# Designing a minibinder for a Synergistota phasin

The target is the polyhydroxyalkanoate synthesis regulator phasin from Synergistota.

Target sequence: MQPRAMQMTLEDMLSLMMARIDSVAMSEESMKTKFDVLGRALYKKGIITDDDIVDAVREQGKLMKAIGATQNDLTDEEVKAIAENILLWLKGDADTIKKSMEEYEQKLRELTSQENKKPRLDVASPAILSELDKITKGGKPGNKLIL

Starting binder: SPSSIARMMLAMFPLIATVLRLLVAAGQDPDDAYAELARIAQKQADKSLERWQRRAGPGVEPAVEANRQEFNRNLERLYQELRREAEQ

Here is the predicted structure of the unmutated complex.
């Protein structure tokens, strides 16, 4: 016998997960905005230069390897690509930024479309599939999940 | 920004797609599973639009709607694939 007060529906779980994803995305955007605004102010005053950004990206790659977060240093091509993206937002040319965002959004849509072509479901253990069968046994939309 | 919204909305697809695949693998009728997940996804997209509008104003709506349409196309494509496999 399953107490209703202790159950969460599949819809409720998905709602919670999606709200969490929104919250993380909004926090990330807020942080990026603050860094872009601060960095642009410094860049426009000449306090930081294009070469300073390139050097900082290279040194960051070395730091990440040194603390074991990555296995390899960044290549010169990777450093240049990362630095160019940072400098794009520091320079603040609206037309260039808009074009770059449109290209990124197109690539993201292409990658999401590839998700349909992944192999069939990776190993859901028989126990997990049995749990999902229990969830669907009521046969009605909105049946609650047992946690 | 439109890029953040695009990344956010399209990140939801693997979550819903995984649930659809699991429900069908567990023996659910693909038609029923698709209809329920599509309903849930639309409701959550509406709530996401409200959150983004509150944060960034009404100008985000075109980006959210474009991503909703792309999501819907991808989910329907997956559903048709799963339906074909069930017929075999």

Every structure and binding outcome described here is a computer prediction rather than a measurement.

## Helix 1 and its neighbours

What happens when R21V and E36D are made together? The binder's Arg21, in helix 1, grazes the target's Glu115 and Asn116, while Glu36, in helix 2, grazes its Gly142. The variant is predicted to bind far more weakly, so the starting design remains the running best. No reliable complex emerges, and neither mutation can be singled out.

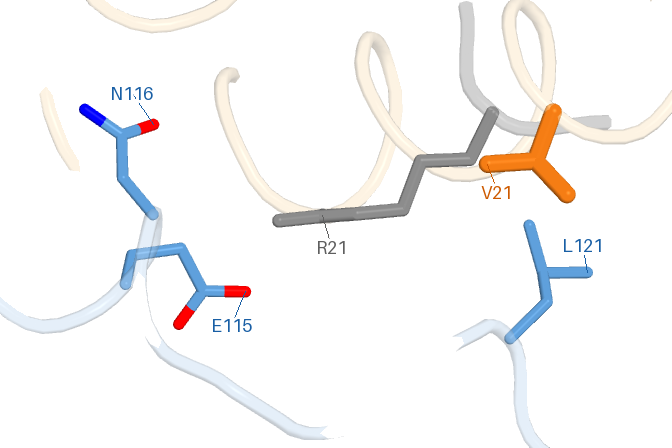
R21V, overlaid on the earlier pose near Glu115, Asn116 and Leu121, with the old side chain gray, the new one orange and target residues blue. The close-ups each come from a single predicted structure, whose polar contacts are dashed; the text goes by what most predictions agree on, which may be fewer bonds.

What does P14Q do? The binder's Pro14, midway along helix 1, only brushes the target's Glu115. This design is expected to be a stronger binder and becomes the running best. Gln14 rests against Glu115, and the binder's Ser4 gains a hydrogen bond to the target's Glu29, though some contacts elsewhere lapse. Removing a mid-helix proline probably steadies the helix.

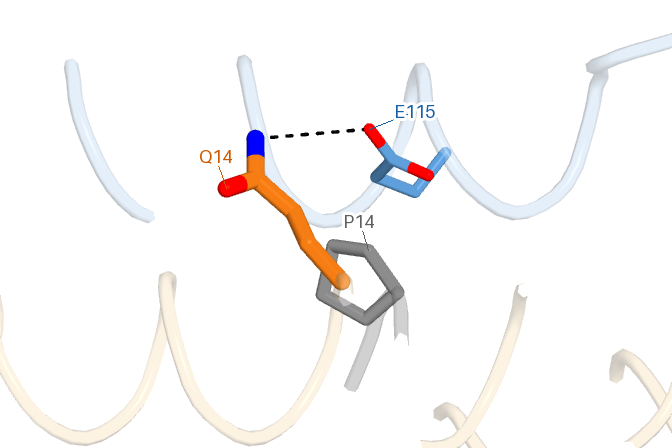
P14Q beside the target's Glu115.

How does S3P fare at the start of helix 1? Ser3 lies against the target's Tyr104 and hydrogen-bonds to its Glu105. Predicted binding is essentially unchanged, and the mutation is not kept. Pro3 gives up the Glu105 bonds but touches the target's Met101 and Tyr104, perhaps an even trade.

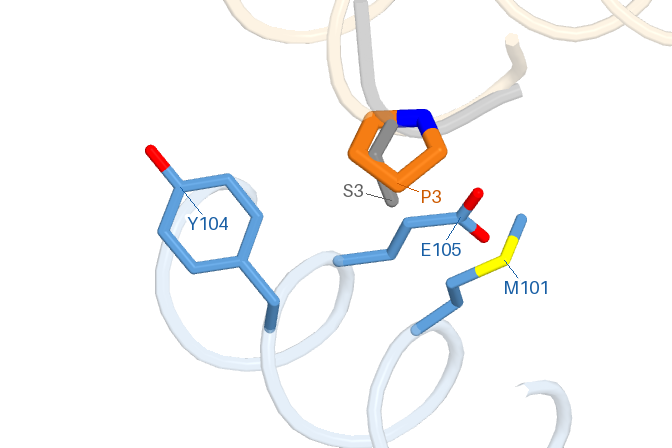
S3P with the target's Met101, Tyr104 and Glu105.

What comes of adding a hydroxyl with F13Y? Phe13, in helix 1, sits against the target's Thr112, Glu115 and Asn116. The variant is predicted to bind more tightly and takes over as the running best. Tyr13 keeps those contacts and adds a hydrogen bond to Asn116, suggesting that this polar patch suits a ring with a polar tip.

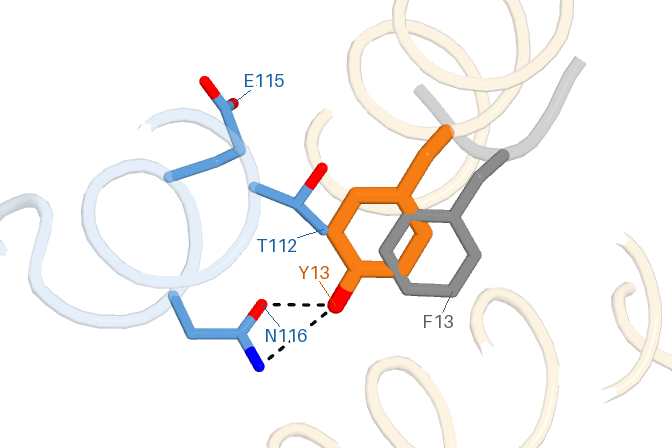
F13Y against the target's Thr112, Glu115 and Asn116.

What about R7I with E81D? Arg7, in helix 1, forms a salt bridge with the target's Glu28 and a hydrogen bond with its Tyr104; Glu81, in helix 3, has no lasting contact. The pair is expected to give a weaker binder and is dropped. Ile7 merely leans on Tyr104, and Asp81 skims the target's Asn116. Losing arginine's polar bonds is a plausible cause, though this step does not isolate it.

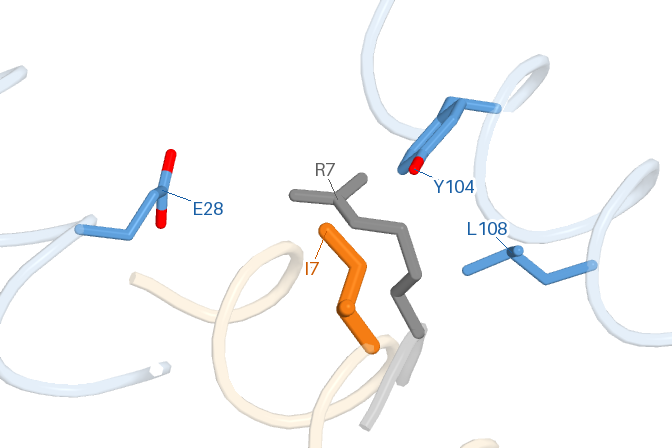
R7I among the target's Glu28, Tyr104 and Leu108.

How does L78Y play out in helix 3? Leu78 makes only glancing contact with the target's Asn116. The design is predicted to bind more weakly. Tyr78 presses against Asn116, but the binder's Arg21 loses its bonds to the target's Glu115, and the binder's Leu10 leaves the target's Leu111. The larger ring may displace helix 1.

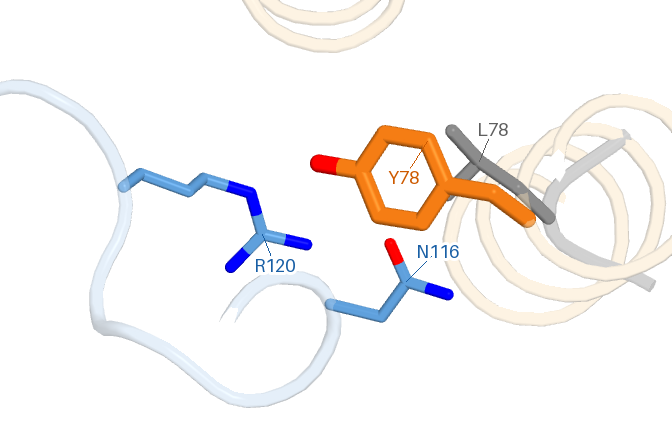
L78Y near the target's Asn116 and Arg120.

What follows from Q14R together with L82Q? The binder's Gln14 rests on the target's Glu115, while Leu82, in helix 3, has no persistent partner. The result is expected to be a stronger binder, and both mutations enter the running best. Arg14 still lies against Glu115, and Gln82 stays clear of the target. A positive charge beside the glutamate may help, but no salt bridge appears and the credit cannot be divided.

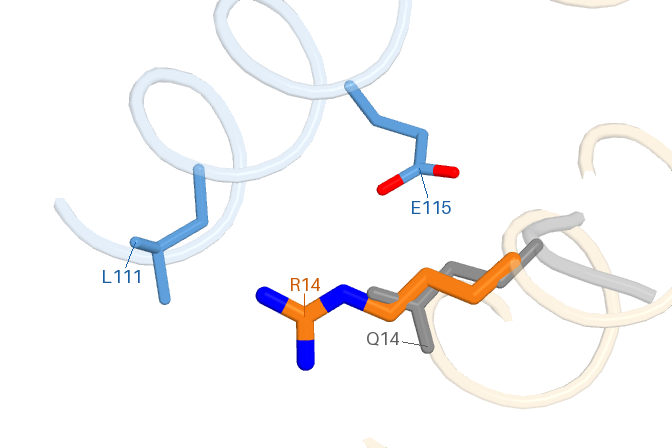
Q14R beside the target's Leu111 and Glu115.

## Around the target's Asp22 and Tyr104

Where do A26M and R51Y lead? Ala26, in helix 1, brushes the target's Leu129; Arg51, in helix 2, forms a salt bridge with its Asp22 and touches its Met26. The variant is predicted to bind much more weakly. The binder's new Met26 reaches the target's Leu129 and Ile146, while Tyr51 keeps only the methionine contact. The lost salt bridge may matter, although either mutation could be responsible.

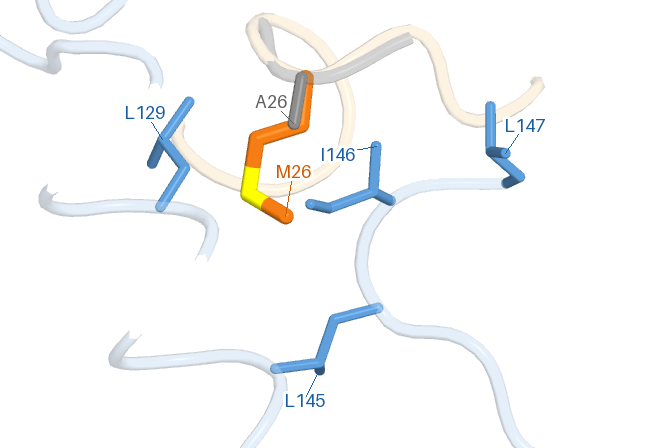
A26M near the target's Leu129, Leu145, Ile146 and Leu147.

What is the effect of S3Y with E81Y? The binder's Ser3 touches the target's Tyr104 and bonds to its Glu105, while Glu81 grazes its Asn116. This design is expected to be a weaker binder. Tyr3 meets the target's Trp89, Met101 and Tyr104, and Tyr81 reaches its Asn116 and Lys117. However, the Glu105 bonds vanish and the binder's Tyr13 no longer lies against Asn116, so the added bulk may disrupt the existing fit.

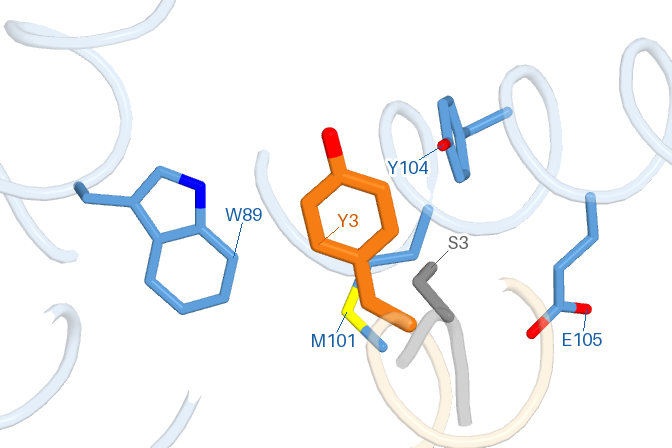
S3Y with the target's Trp89, Met101, Tyr104 and Glu105.

How does the interface respond to M8E? The binder's Met8, in helix 1, lies against the target's Asp22 and Ala25. The variant is predicted to bind more weakly. Glu8 keeps both neighbours but puts a negative charge beside Asp22, which loses its hydrogen bond to the binder's Trp52. Repulsion is the likely reason.

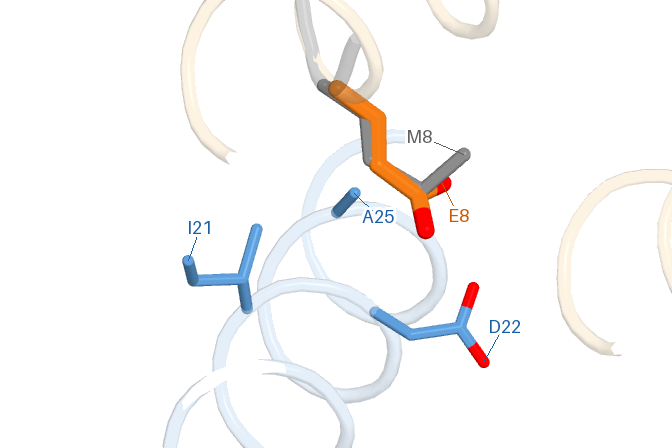
M8E beside the target's Ile21, Asp22 and Ala25.

What about swapping one hydrophobic residue for another with M12I? Met12, in helix 1, nestles among the target's Met18, Ile21 and Asp22. A far weaker binder is expected, and the modelling finds no dependable arrangement for the complex. Isoleucine, shorter and branched near the backbone, may be unable to fit where flexible methionine does.

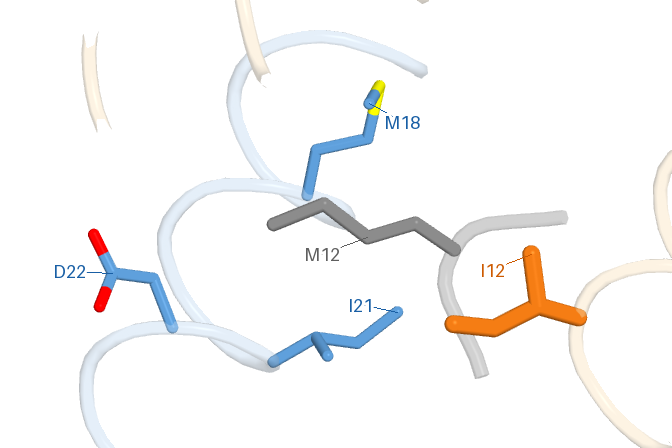
M12I overlaid on the earlier pose, among the target's Met18, Ile21 and Asp22.

## Helix 2 and the binder's N-terminal tip

What does E36Y change? The binder's Glu36 sits close to the like-charged Glu11 of the target. The variant is predicted to bind about as tightly as the running best, which stays. Tyr36 removes the repulsion, bonds to Glu11's backbone and touches the target's Leu10, Leu145 and Ile146. Lost contacts between helix 1 and the target's Leu111 and Glu115 may cancel these gains.

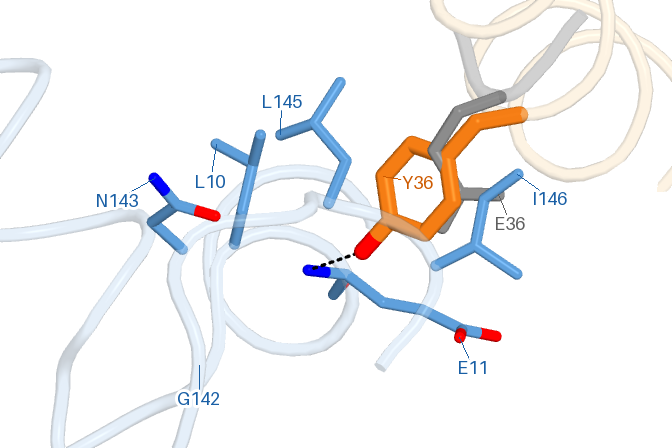
E36Y with the target's Leu10, Glu11, Leu145 and Ile146.

And L37M, next door? Leu37 lightly touches the target's Leu10 and Leu14. Expected binding hardly moves, so the mutation is left behind. Met37 settles against Leu14 while nearby hydrophobic contacts reshuffle, suggesting that either side chain serves here.

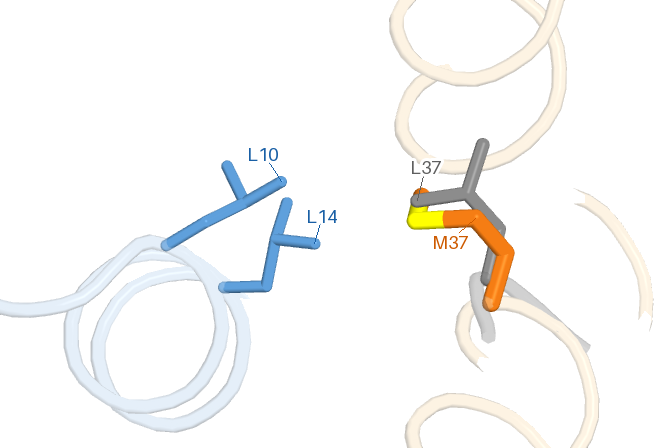
L37M beside the target's Leu10 and Leu14.

What happens with S3K? The binder's Ser3 has its contact with the target's Tyr104 and its bonds to Glu105. The design is predicted to bind far more weakly. Lys3 touches only Tyr104, and the binder shifts position. Since proline also gives up the Glu105 bonds without a penalty, lysine's length or charge is the likelier problem.

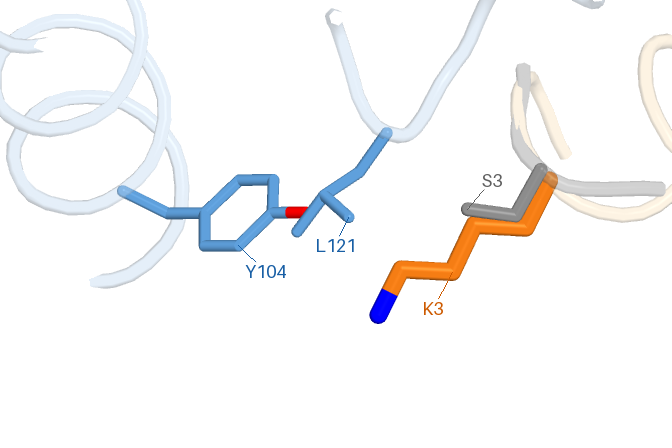
S3K near the target's Tyr104 and Leu121, with the old binder overlaid on the new pose.

How does I40R turn out? Ile40, in helix 2, lies against the target's Glu11 and Leu14. The variant is expected to be a much weaker binder, with no trustworthy model of the complex. Although arginine could in principle pair with Glu11, the hydrophobic contact with Leu14 seems to matter more.

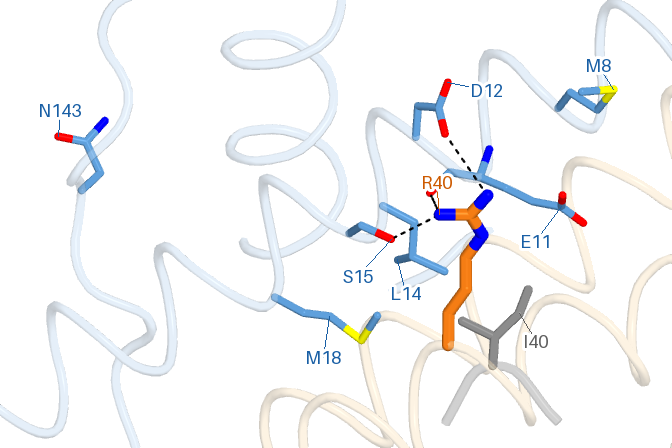
I40R near the target's Glu11, Leu14, Ser15 and Met18.

And what of lysine there, in I40K? This mutation replaces the same isoleucine against the target's Glu11 and Leu14. It too is predicted to bind far more weakly and yields no convincing complex. Together the two steps suggest that this site tolerates a long, positively charged side chain poorly.

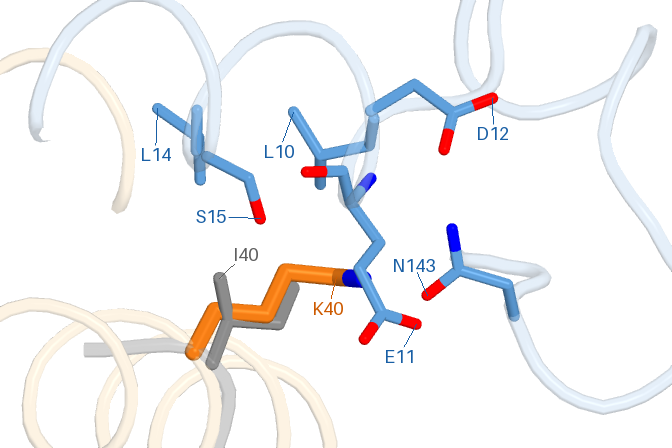
I40K overlaid on the earlier pose, near the target's Glu11, Leu14 and Ser15.

## The target's Met26 and its leucine patches

What does R55Y bring? Arg55, late in helix 2, rests on the target's Met26. The variant is expected to bind about equally well and is not adopted. Tyr55 retains that contact and hydrogen-bonds to the target's Glu29 and the backbone of its Ser30. The binder's Met12 and Ser48 no longer lie against the target's Asp22, which may offset the new bonds.

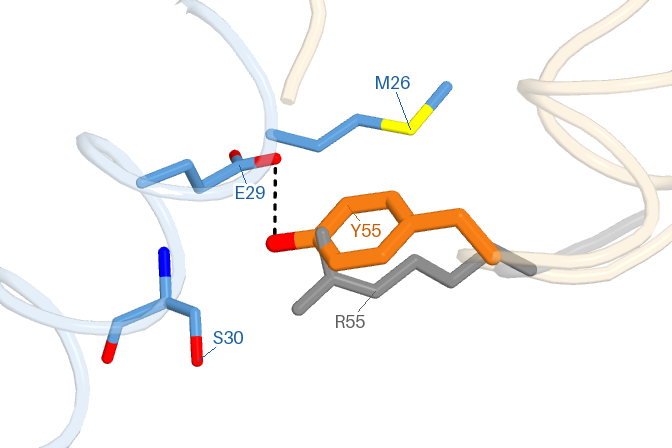
R55Y with the target's Met26, Glu29 and Ser30.

How do L10E and W52R fare together? The binder's Leu10, in helix 1, touches the target's Leu111 and Thr112. Trp52, in helix 2, bonds to its Asp22 and covers its Ala25, Met26 and Glu29. The pair is predicted to bind much more weakly. Glu10 touches the target's Leu108 instead, while Arg52 forms salt bridges with Asp22 and Glu29 and keeps Met26. These bridges apparently cannot replace the lost hydrophobic surface, though the two mutations' shares are unknown.

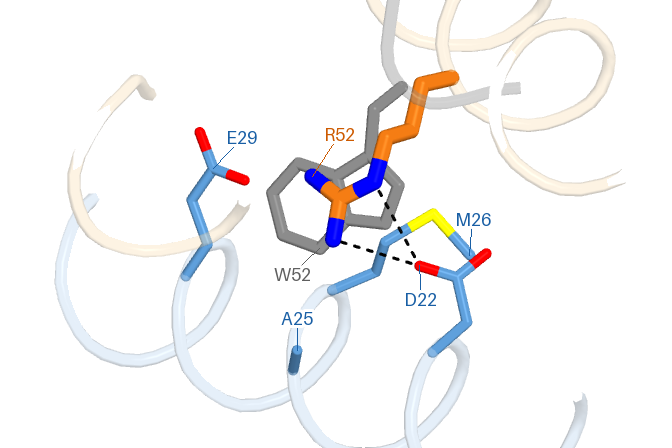
W52R against the target's Asp22, Ala25, Met26 and Glu29.

What does L23P do late in helix 1? Leu23 only skims the target's Leu10. Predicted binding stays about level, and the running best is unchanged. Pro23 grazes the target's Leu121, whose backbone bonds to that of the binder's Arg21, while some helix 2 contacts disappear. Proline may be less disruptive this near the helix's end.

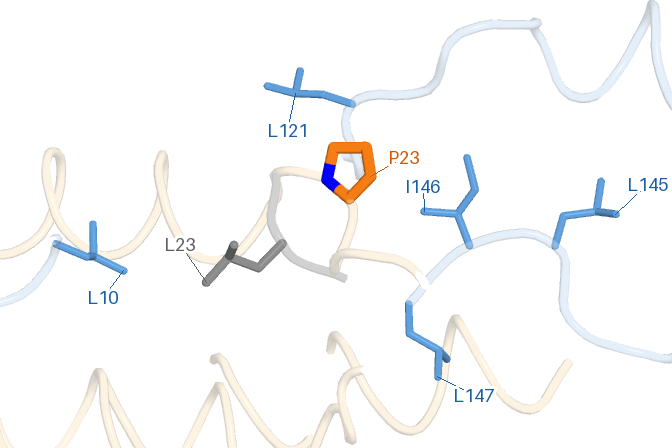
L23P near the target's Leu10, Leu121 and Ile146.

## The whole interface

The best design overall carries F13Y, P14R (by way of glutamine) and L82Q. It is predicted to bind far more tightly than the starting design, through a confidently modelled interface.

Final binder: SPSSIARMMLAMYRLIATVLRLLVAAGQDPDDAYAELARIAQKQADKSLERWQRRAGPGVEPAVEANRQEFNRNLERLYQEQRREAEQ

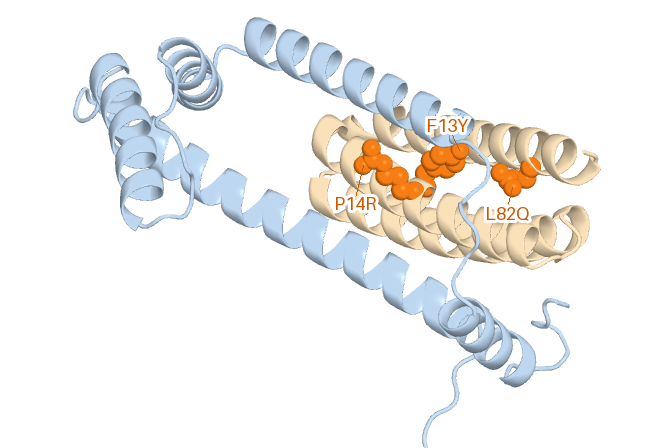
The final complex, with the target pale blue, the binder pale orange and side chains that differ from the start as orange spheres.

The predictions favor a hydrophobic core built from helices 1 and 2. The binder needs flexible Met12 against the target's Met18 and Ile21, nonpolar Ile40 against its Leu14, and an uncharged residue such as Met8 beside its Asp22. The binder's Leu10 and Trp52 also look worth keeping, though they are only tested together.

Around that core, the models favor tyrosine at binder position 13, bonding to the target's Asn116, and glutamine or arginine rather than proline at 14, facing its Glu115. The binder's Arg7, Arg21 and Arg51 supply polar bonds to the target's Tyr104, Glu115 and Asp22, although none is tested alone. Position 3 suits compact serine or proline, while 23, 36, 37 and 55 each accept the substitution tried alone there.

The predictions argue against lysine at binder position 3, negative charge at 8, isoleucine at 12, positive charge at 40 and a bulky ring at 78. Extra contacts at the edges bring no predicted gain when established ones are lost in exchange.